# Fitting a helical minibinder to MT2917

A surface that mixes oily side chains with charged ones sets a binder two tasks: cover the hydrophobic patch closely, and leave the nearby charges with water or suitable partners. This site on the UPF0039 protein MT2917, from Mycobacterium tuberculosis, poses both. A helix displays leucines, valines and a tyrosine among acidic and basic residues, and an acidic loop runs alongside it.

Every structure and outcome here is computed, so calling a design better or worse reflects a prediction about its interface and not a measured affinity.

Target sequence: MTEALRRVWAKDLDARALYELLKLRVEVFVVEQACPYPELDGRDLLAETRHFWLETPDGEVTCTLRLMEEHAGGEKVFRIGRLCTKRDARGQGHSNRLLCAALAEVGDYPCRIDAQAYLTAMYAQHGFVRDGDEFLDDGIPHVPMLRPGSGQVERP

Starting binder sequence: SDQEFWDAVRRAADAGDAAGVLERLIDRIADNYRRDLRENPEGAYERFERSMAEAEERHRELFR

Co-folded model of the target and the binder:
Amino acid sequence: MTEALRRVWAKDLDARALYELLKLRVEVFVVEQACPYPELDGRDLLAETRHFWLETPDGEVTCTLRLMEEHAGGEKVFRIGRLCTKRDARGQGHSNRLLCAALAEVGDYPCRIDAQAYLTAMYAQHGFVRDGDEFLDDGIPHVPMLRPGSGQVERP
Amino acid sequence: SDQEFWDAVRRAADAGDAAGVLERLIDRIADNYRRDLRENPEGAYERFERSMAEAEERHRELFR
Repeated sequence: MTEALRRVWAKDLDARALYELLKLRVEVFVVEQACPYPELDGRDLLAETRHFWLETPDGEVTCTLRLMEEHAGGEKVFRIGRLCTKRDARGQGHSNRLLCAALAEVGDYPCRIDAQAYLTAMYAQHGFVRDGDEFLDDGIPHVPMLRPGSGQVERP
Repeated sequence: SDQEFWDAVRRAADAGDAAGVLERLIDRIADNYRRDLRENPEGAYERFERSMAEAEERHRELFR
């Protein structure tokens, strides 16, 4: 593996890294996929947001994901989103490598993702299961998925 | 609107929010690309790439 794995808190993300992450996300989601949703959703720079990415020795970002914390009913639940791989870097296990790293940080907490339907098998390999009805986001099918936490096992 | 967008950028810059400025610039570029695909598709990707490089340069000038 030639790509280096990076993990930073949003508050420690310098402008060059943020530029490269957002450039990749726009190239994949807006240019390639023609997704109409805005890239700015207010969550990239929250204090609890972490950014994971892979970069080549010359600094090119080839894969990224965003790990966020949510609190439903006072319970902490992680959320993964914005997972994408540069077109010419696909098929090399980059998404799996980043997912493994993010999930190691998630630990025993539950983790959610709204997966594009064609990717559900990949997320299932990492312990995610369907957790709701398929829905359309601008005509693209998505499936809510949950990776259960192990905290509930602590009790029985 | 253009005025609302640049007002928001100026407020973020005045607050020293370097990351917020960059995010707003890039989000605007993505919106412009979508519009270009509808209205002036020839060369749209090249203009998108040039705009991304210009945003990085502008940001660098504003913050270091």

The 64-residue minibinder meets the target with its second and third helices. From helix 2, binder L22, I26, A30 and Y33 follow the target helix from A15 to V31, while binder R34 hydrogen bonds to the backbone of target C35 and Y37. From helix 3, binder Y45 and F48 meet the valine-rich end of that helix, and binder M52 and E56 lie against target Y19. Each new design is made from the best design so far and compared with it.

## N32Q + E56R

Binder N32, on helix 2, has no steady contact with the target. Binder E56, on helix 3, forms a salt bridge with target R16 and rests on target Y19. Lengthening the first and reversing the charge of the second is predicted to be advantageous, and both substitutions are kept.

Q32 still has no partner, while R56 stays on target Y19 without the salt bridge. Arginine's long, flat-ended side chain can suit an aromatic ring, but the contacts do not explain the gain, and neither substitution can take sole credit.

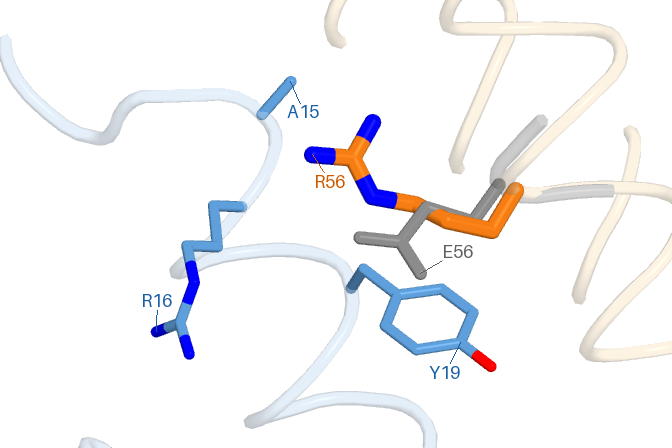
E56R near target A15, R16 and Y19, with the old side chain in gray, the new one in orange and target residues in blue. Here and below, any dashes link polar atoms that lie close in one sampled model; the text follows the consensus of the predictions, so the two can differ.

## E23K

Binder E23, on helix 2, touches target L22, L40, D44 and L45, which puts its negative charge close to that of D44. With lysine in its place, predicted binding is sharply reduced, so glutamate stays.

The binder no longer settles into a reliable pose, leaving no new contacts to interpret. Glutamate may fit among these leucines in a way that lysine cannot. Like charges sitting close together are evidently not reason enough to reverse one.

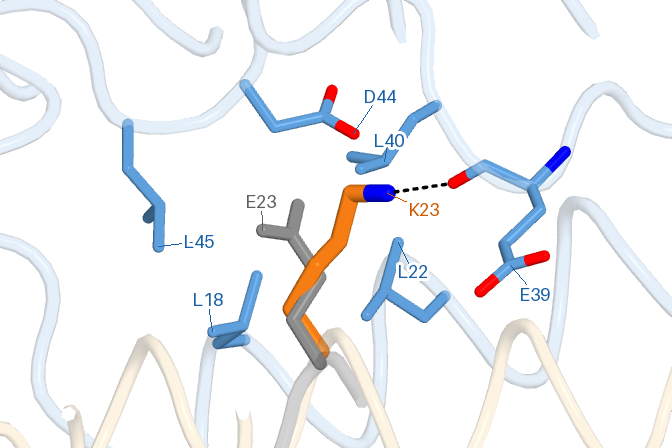
E23K with target L18, L22, E39, L40, D44 and L45.

## A19Y + L22W

Two helix 2 residues become large aromatics: binder A19, which touches target L45, and binder L22, which lies against target L18 and Y19. The pair is predicted to be severely damaging and is dropped.

No trustworthy arrangement of the complex emerges. One or both rings may be too bulky for a spot where the helix already lies close to the target.

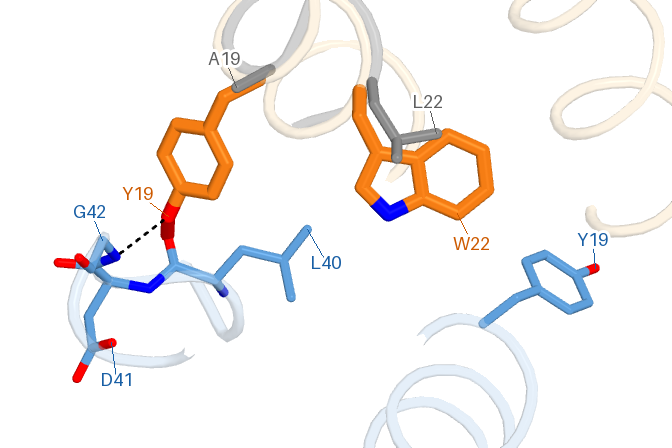
A19Y + L22W, with the old binder laid onto the new pose, near target Y19, L40, D41 and G42.

## A19L + D27M

This time binder A19, next to target L45, becomes leucine, and binder D27, which rests on target L40 two turns along helix 2, becomes methionine. The design probably underperforms in silico and is not carried forward.

The new leucine reaches target L13, D14, A15 and L18 as well as L45, and the methionine stays on L40. Binder F63 gains contact with target A15 and R16, but binder E23 loses target L22 and L40, and binder F48 loses target E27. The added bulk may shift the binder, trading existing packing for new.

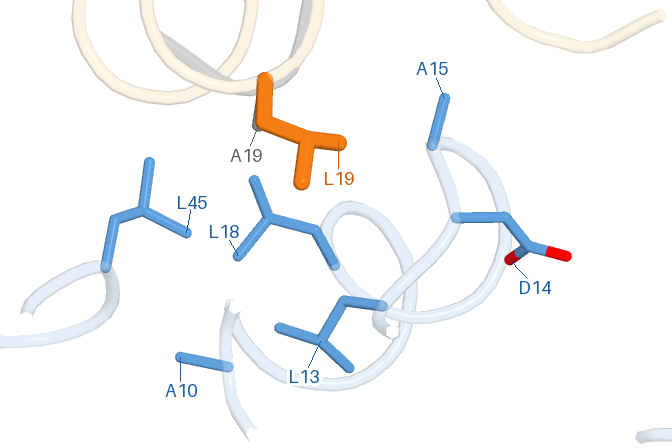
A19L among target A10, L13, D14, A15, L18 and L45.

## L37K + A55I

Neither binder L37 on helix 2 nor A55 on helix 3 consistently touches the target. Changing them to lysine and isoleucine is predicted to strengthen binding greatly, and this becomes the best design so far.

I55 now meets target Y19, and binder R56 forms a salt bridge with target E20. K37 makes no lasting contact. A plausible reading is that isoleucine covers a part of the tyrosine that alanine cannot reach, although replacing an oily residue outside the interface with lysine could also contribute.

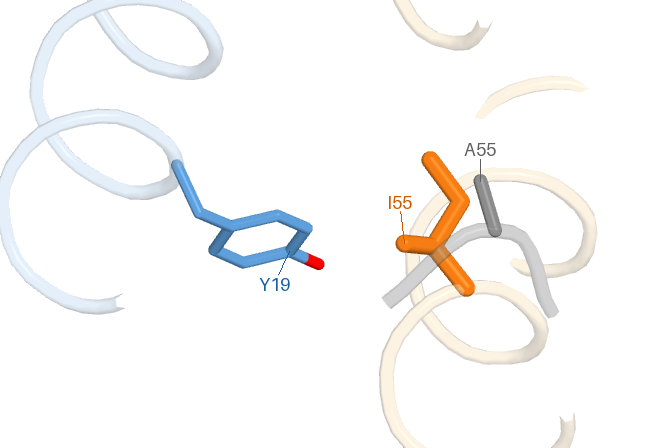
A55I beside target Y19.

## A30P + F48L

Binder A30, within helix 2, sits against target V26, and binder F48, on helix 3, covers target V26, E27 and V31. Predicted binding is greatly reduced when they become proline and leucine, and neither is kept.

The binder's placement becomes uncertain. Proline lacks the backbone hydrogen needed for helical hydrogen bonding, and leucine offers less surface than phenylalanine, so either could be responsible.

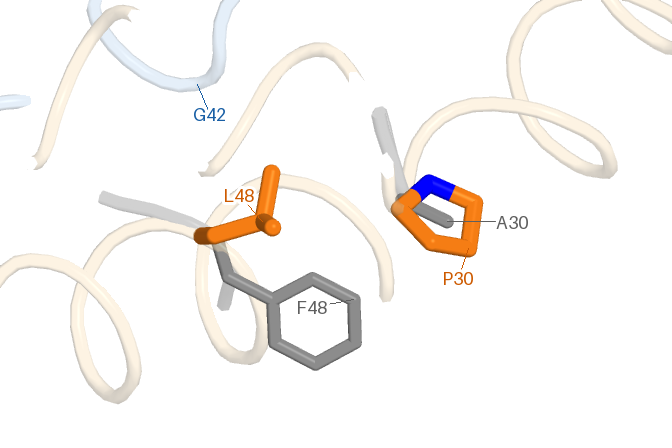
A30P + F48L, with the old binder laid onto the new pose, near target G42.

## H59N

Binder H59 lies in the loop after helix 3 and has no regular partner on the target. Asparagine here is predicted to weaken binding, so histidine remains.

N59 finds no partner either. Elsewhere, binder E23 picks up target L18, and binder D27 loses a hydrogen bond to the backbone of target E39. Histidine might support the binder's own shape, but the local contacts offer no explanation.

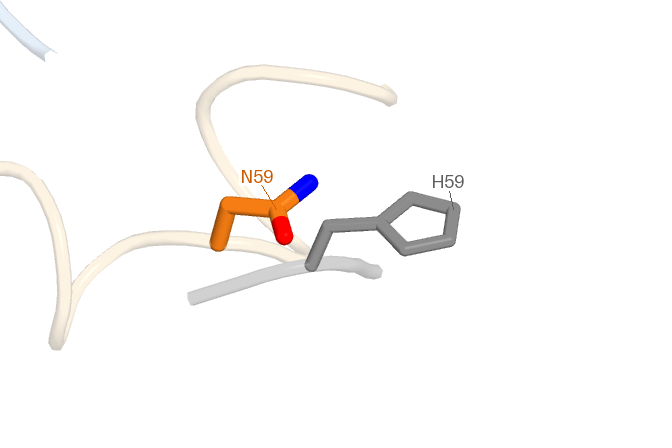
H59N, with no target residue close enough to be drawn.

## F48N + I55V

Both substitutions shrink a helix 3 side chain: binder F48, which lies over target V26, E27 and V31, and binder I55, which contacts target Y19. The result underperforms by a wide margin in silico and is discarded.

There is no dependable pose to inspect. Small, polar asparagine is probably a poor cover for valines, and the shorter residue at binder position 55 may fall short of the tyrosine. Both designs that remove the ring at position 48 fare badly, though each carries a second change.

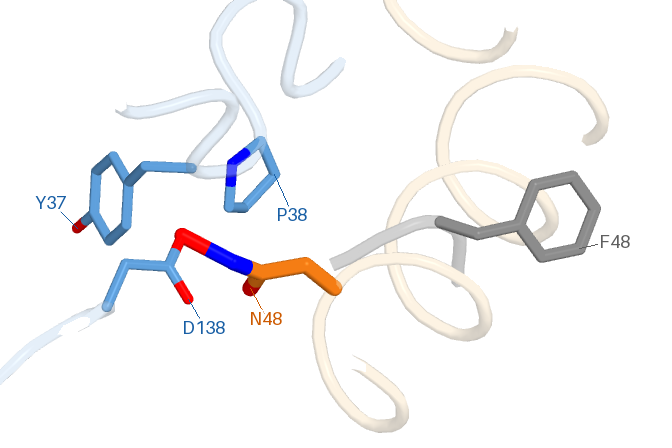
F48N, with the old binder laid onto the new pose, near target Y37, P38 and D138.

## Y33F

Binder Y33, on helix 2, leans on target V31. Removing its hydroxyl is predicted to be tolerated, with no clear gain, and the best design so far keeps tyrosine.

F33 touches target V30 and V31. Binder Y45 and the acidic E49 both approach target E27, while binder D27 gives up its hydrogen bond to the target E39 backbone. The ring seems to be the useful part of this residue, as its nonpolar neighbours would suggest.

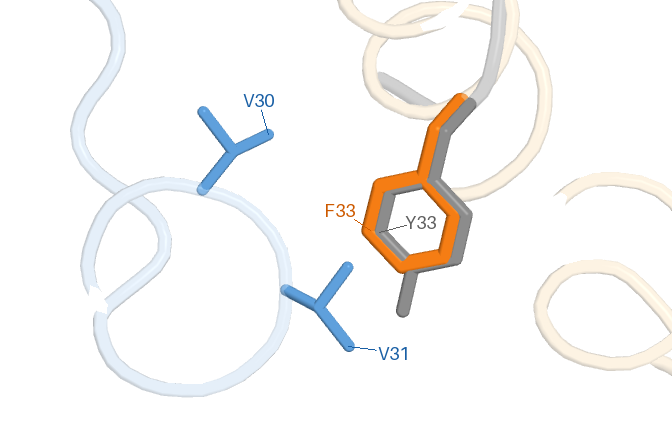
Y33F against target V30 and V31.

## A18P + H59N

Proline replaces binder A18, near the start of helix 2, and asparagine again replaces H59 in the loop. Neither original residue holds a contact with the target. The combination is predicted to be damaging and is set aside.

The new residues also stay off the target, but the interface shifts. Binder D27 and R34 lose hydrogen bonds to the backbone of target E39 and C35 respectively, and binder D31 nears the like-charged E39. Since H59N is unfavorable alone, the proline need not be at fault.

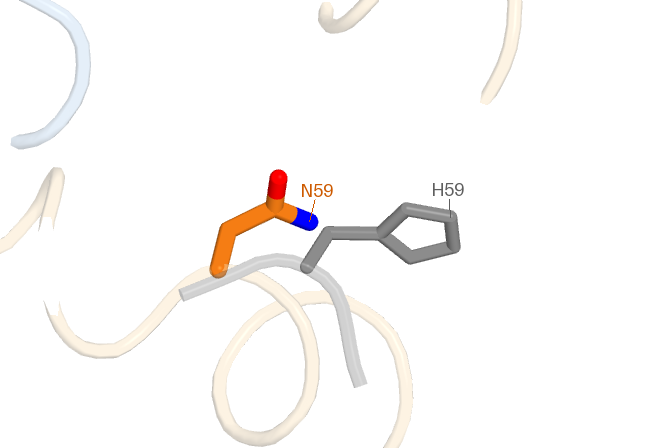
H59N in the A18P + H59N design, with no target residue near enough to show.

## R11A + H59N

Here the same loop substitution accompanies alanine in place of binder R11, on helix 1. Like H59, R11 has no persistent target contact. Predicted binding is reduced, and both original residues stay.

A11 remains off the interface, and N59 only grazes target A15 and R16. The hydrogen bond from binder D27 to target E39 disappears again, but it also disappears with the tolerated Y33F, so it is an incomplete explanation. H59N may be enough to account for this outcome.

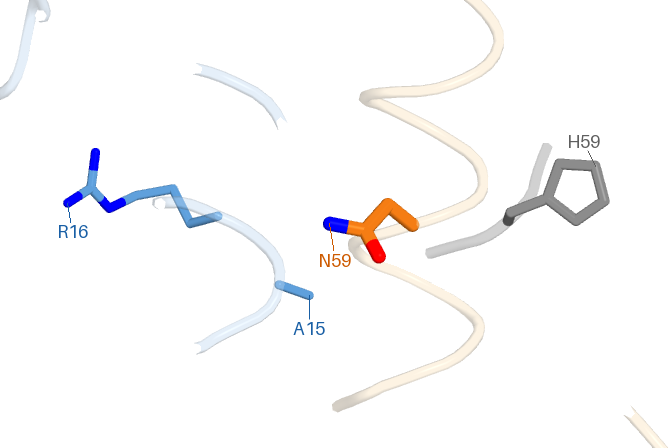
H59N in the R11A + H59N design, near target A15 and R16.

## F48Y

This substitution adds a hydroxyl to binder F48, the ring that spans target V26, E27 and V31. The design underperforms in silico, and phenylalanine is retained.

Y48 keeps those neighbours and adds a hydrogen bond to target E27. However, binder E23 loses target L22 and L40, and binder D27 loses its bond to the target E39 backbone. Accommodating the hydroxyl may nudge helix 2 out of position, costing more than the new hydrogen bond returns.

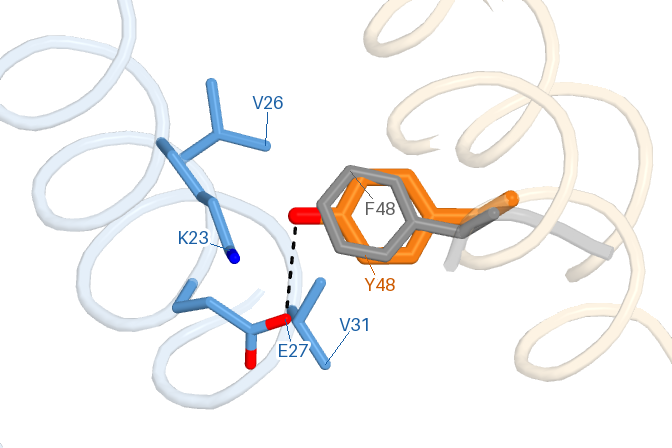
F48Y with target K23, V26, E27 and V31.

## A53Y + L62Y

Binder A53, on helix 3, only brushes target Y19, and binder L62, in the final loop, is just within reach of target A15. Turning both into tyrosine is predicted to weaken binding substantially, so the pair is dropped.

Neither ring gains much: Y53 skims target Y19, and Y62 skims target A15 and R16. Meanwhile binder L22 comes away from target L18 and Y19, and binder E23 from target L40. Bulk at the rim appears to disturb more central packing.

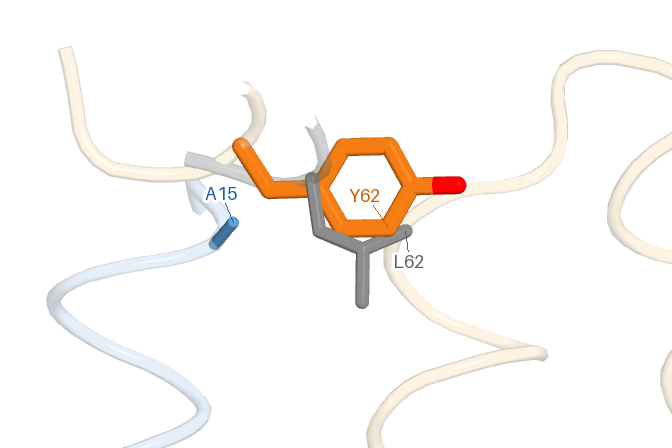
L62Y near target A15.

## A12L + K37R

Binder A12 on helix 1 and K37 on helix 2, both without stable target contacts, become leucine and arginine. Predicted binding is essentially unchanged, and the best design so far stands.

L12 stays clear of the target, while R37 hydrogen bonds to the backbone of target V30 and V31. At the same time, binder R34 loses its bonds to the backbone of target C35 and Y37. One arginine's gain may simply offset the other's loss.

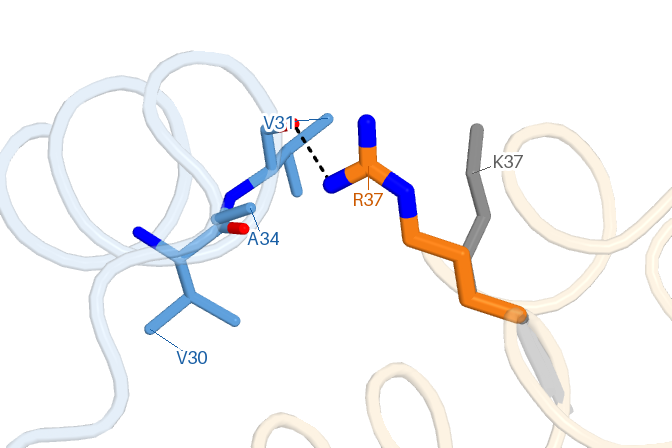
K37R with target V30, V31 and A34.

## Q32E

Binder Q32, on helix 2, makes no sustained contact with the target. Glutamate, similar in size but negatively charged, is predicted to be advantageous here and is carried forward.

E32 does not engage the target either, so the contacts leave the improvement unexplained. An effect on the binder's own helix or on its overall charge is possible.

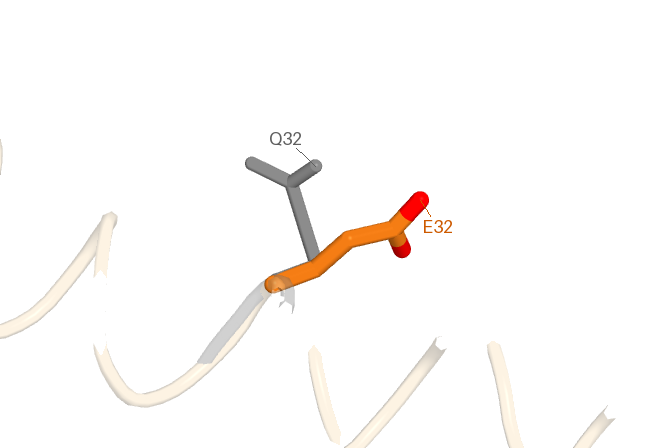
Q32E, with no target residue within drawing distance.

## R11A + A12L

Adjacent helix 1 residues change together, binder R11 to alanine and A12 to leucine. Neither has a steady target partner beforehand. The pair is predicted to be damaging and is not kept.

Both positions remain off the interface, yet binder E23 loses target L40 and L45, and binder R34 swaps a backbone hydrogen bond from target Y37 to P36. Helix 1 may influence how helix 2 is presented. A12L appears in a tolerated design, which casts some suspicion on R11A, but neither is tested alone.

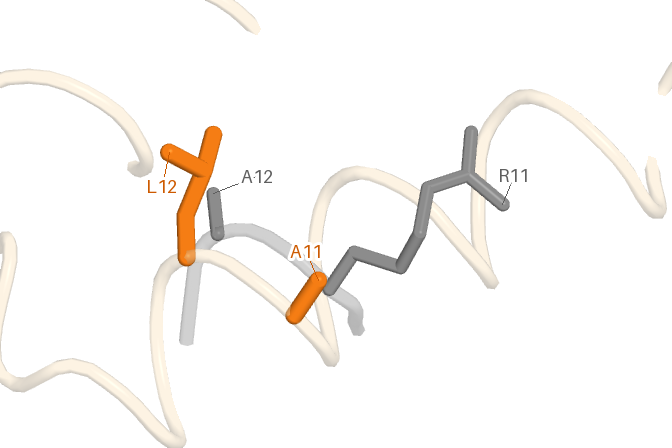
R11A + A12L, with no target residue close enough to appear.

## The final design

The best design overall comes from the Q32E step and carries N32E + L37K + A55I + E56R relative to the start.

Final binder sequence: SDQEFWDAVRRAADAGDAAGVLERLIDRIADEYRRDKRENPEGAYERFERSMAEIRERHRELFR

Its predicted binding is greatly improved over the starting design, although confidence in the modelled interface is only moderate.

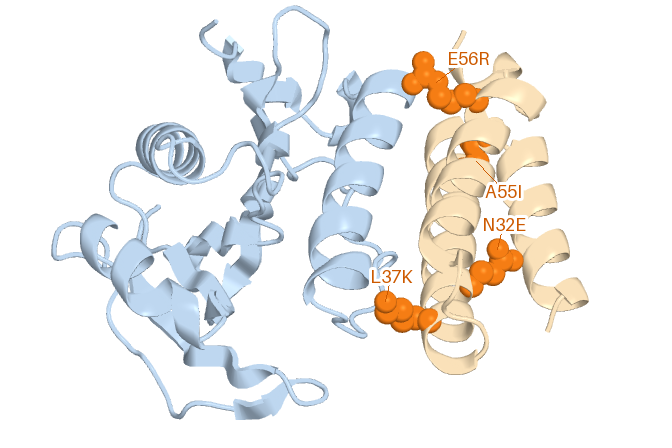
The final complex, with the target in pale blue, the binder in pale orange and side chains that differ from the start as orange spheres.

## What this target wants from a binder

The predictions favor close hydrophobic coverage of the target helix. Target Y19 is the hub, surrounded by binder L22, I26, M52, I55, R56 and F63. The favored combination includes a branched hydrophobic residue at binder position 55 and an arginine at 56 that can also reach target E20, though each arrives with a second substitution.

Over target V26, V30 and V31, the predictions favor a small residue at binder position 30, either tyrosine or phenylalanine at 33, and phenylalanine at 48. Along the target loop, they favor keeping binder A19 small, E23 among the leucines, and D27 and R34 placed for backbone hydrogen bonds. Away from direct contact, binder E32 is preferred to glutamine and H59 to asparagine.

The computed results argue against lysine at binder position 23 and an added hydroxyl at 48. With less certainty about the individual culprit, they also discourage large aromatics at 19, 22, 53 and 62, proline at 30, and removing the ring at 48. On this surface, a new contact is predicted to be worth little if it displaces the packing already there.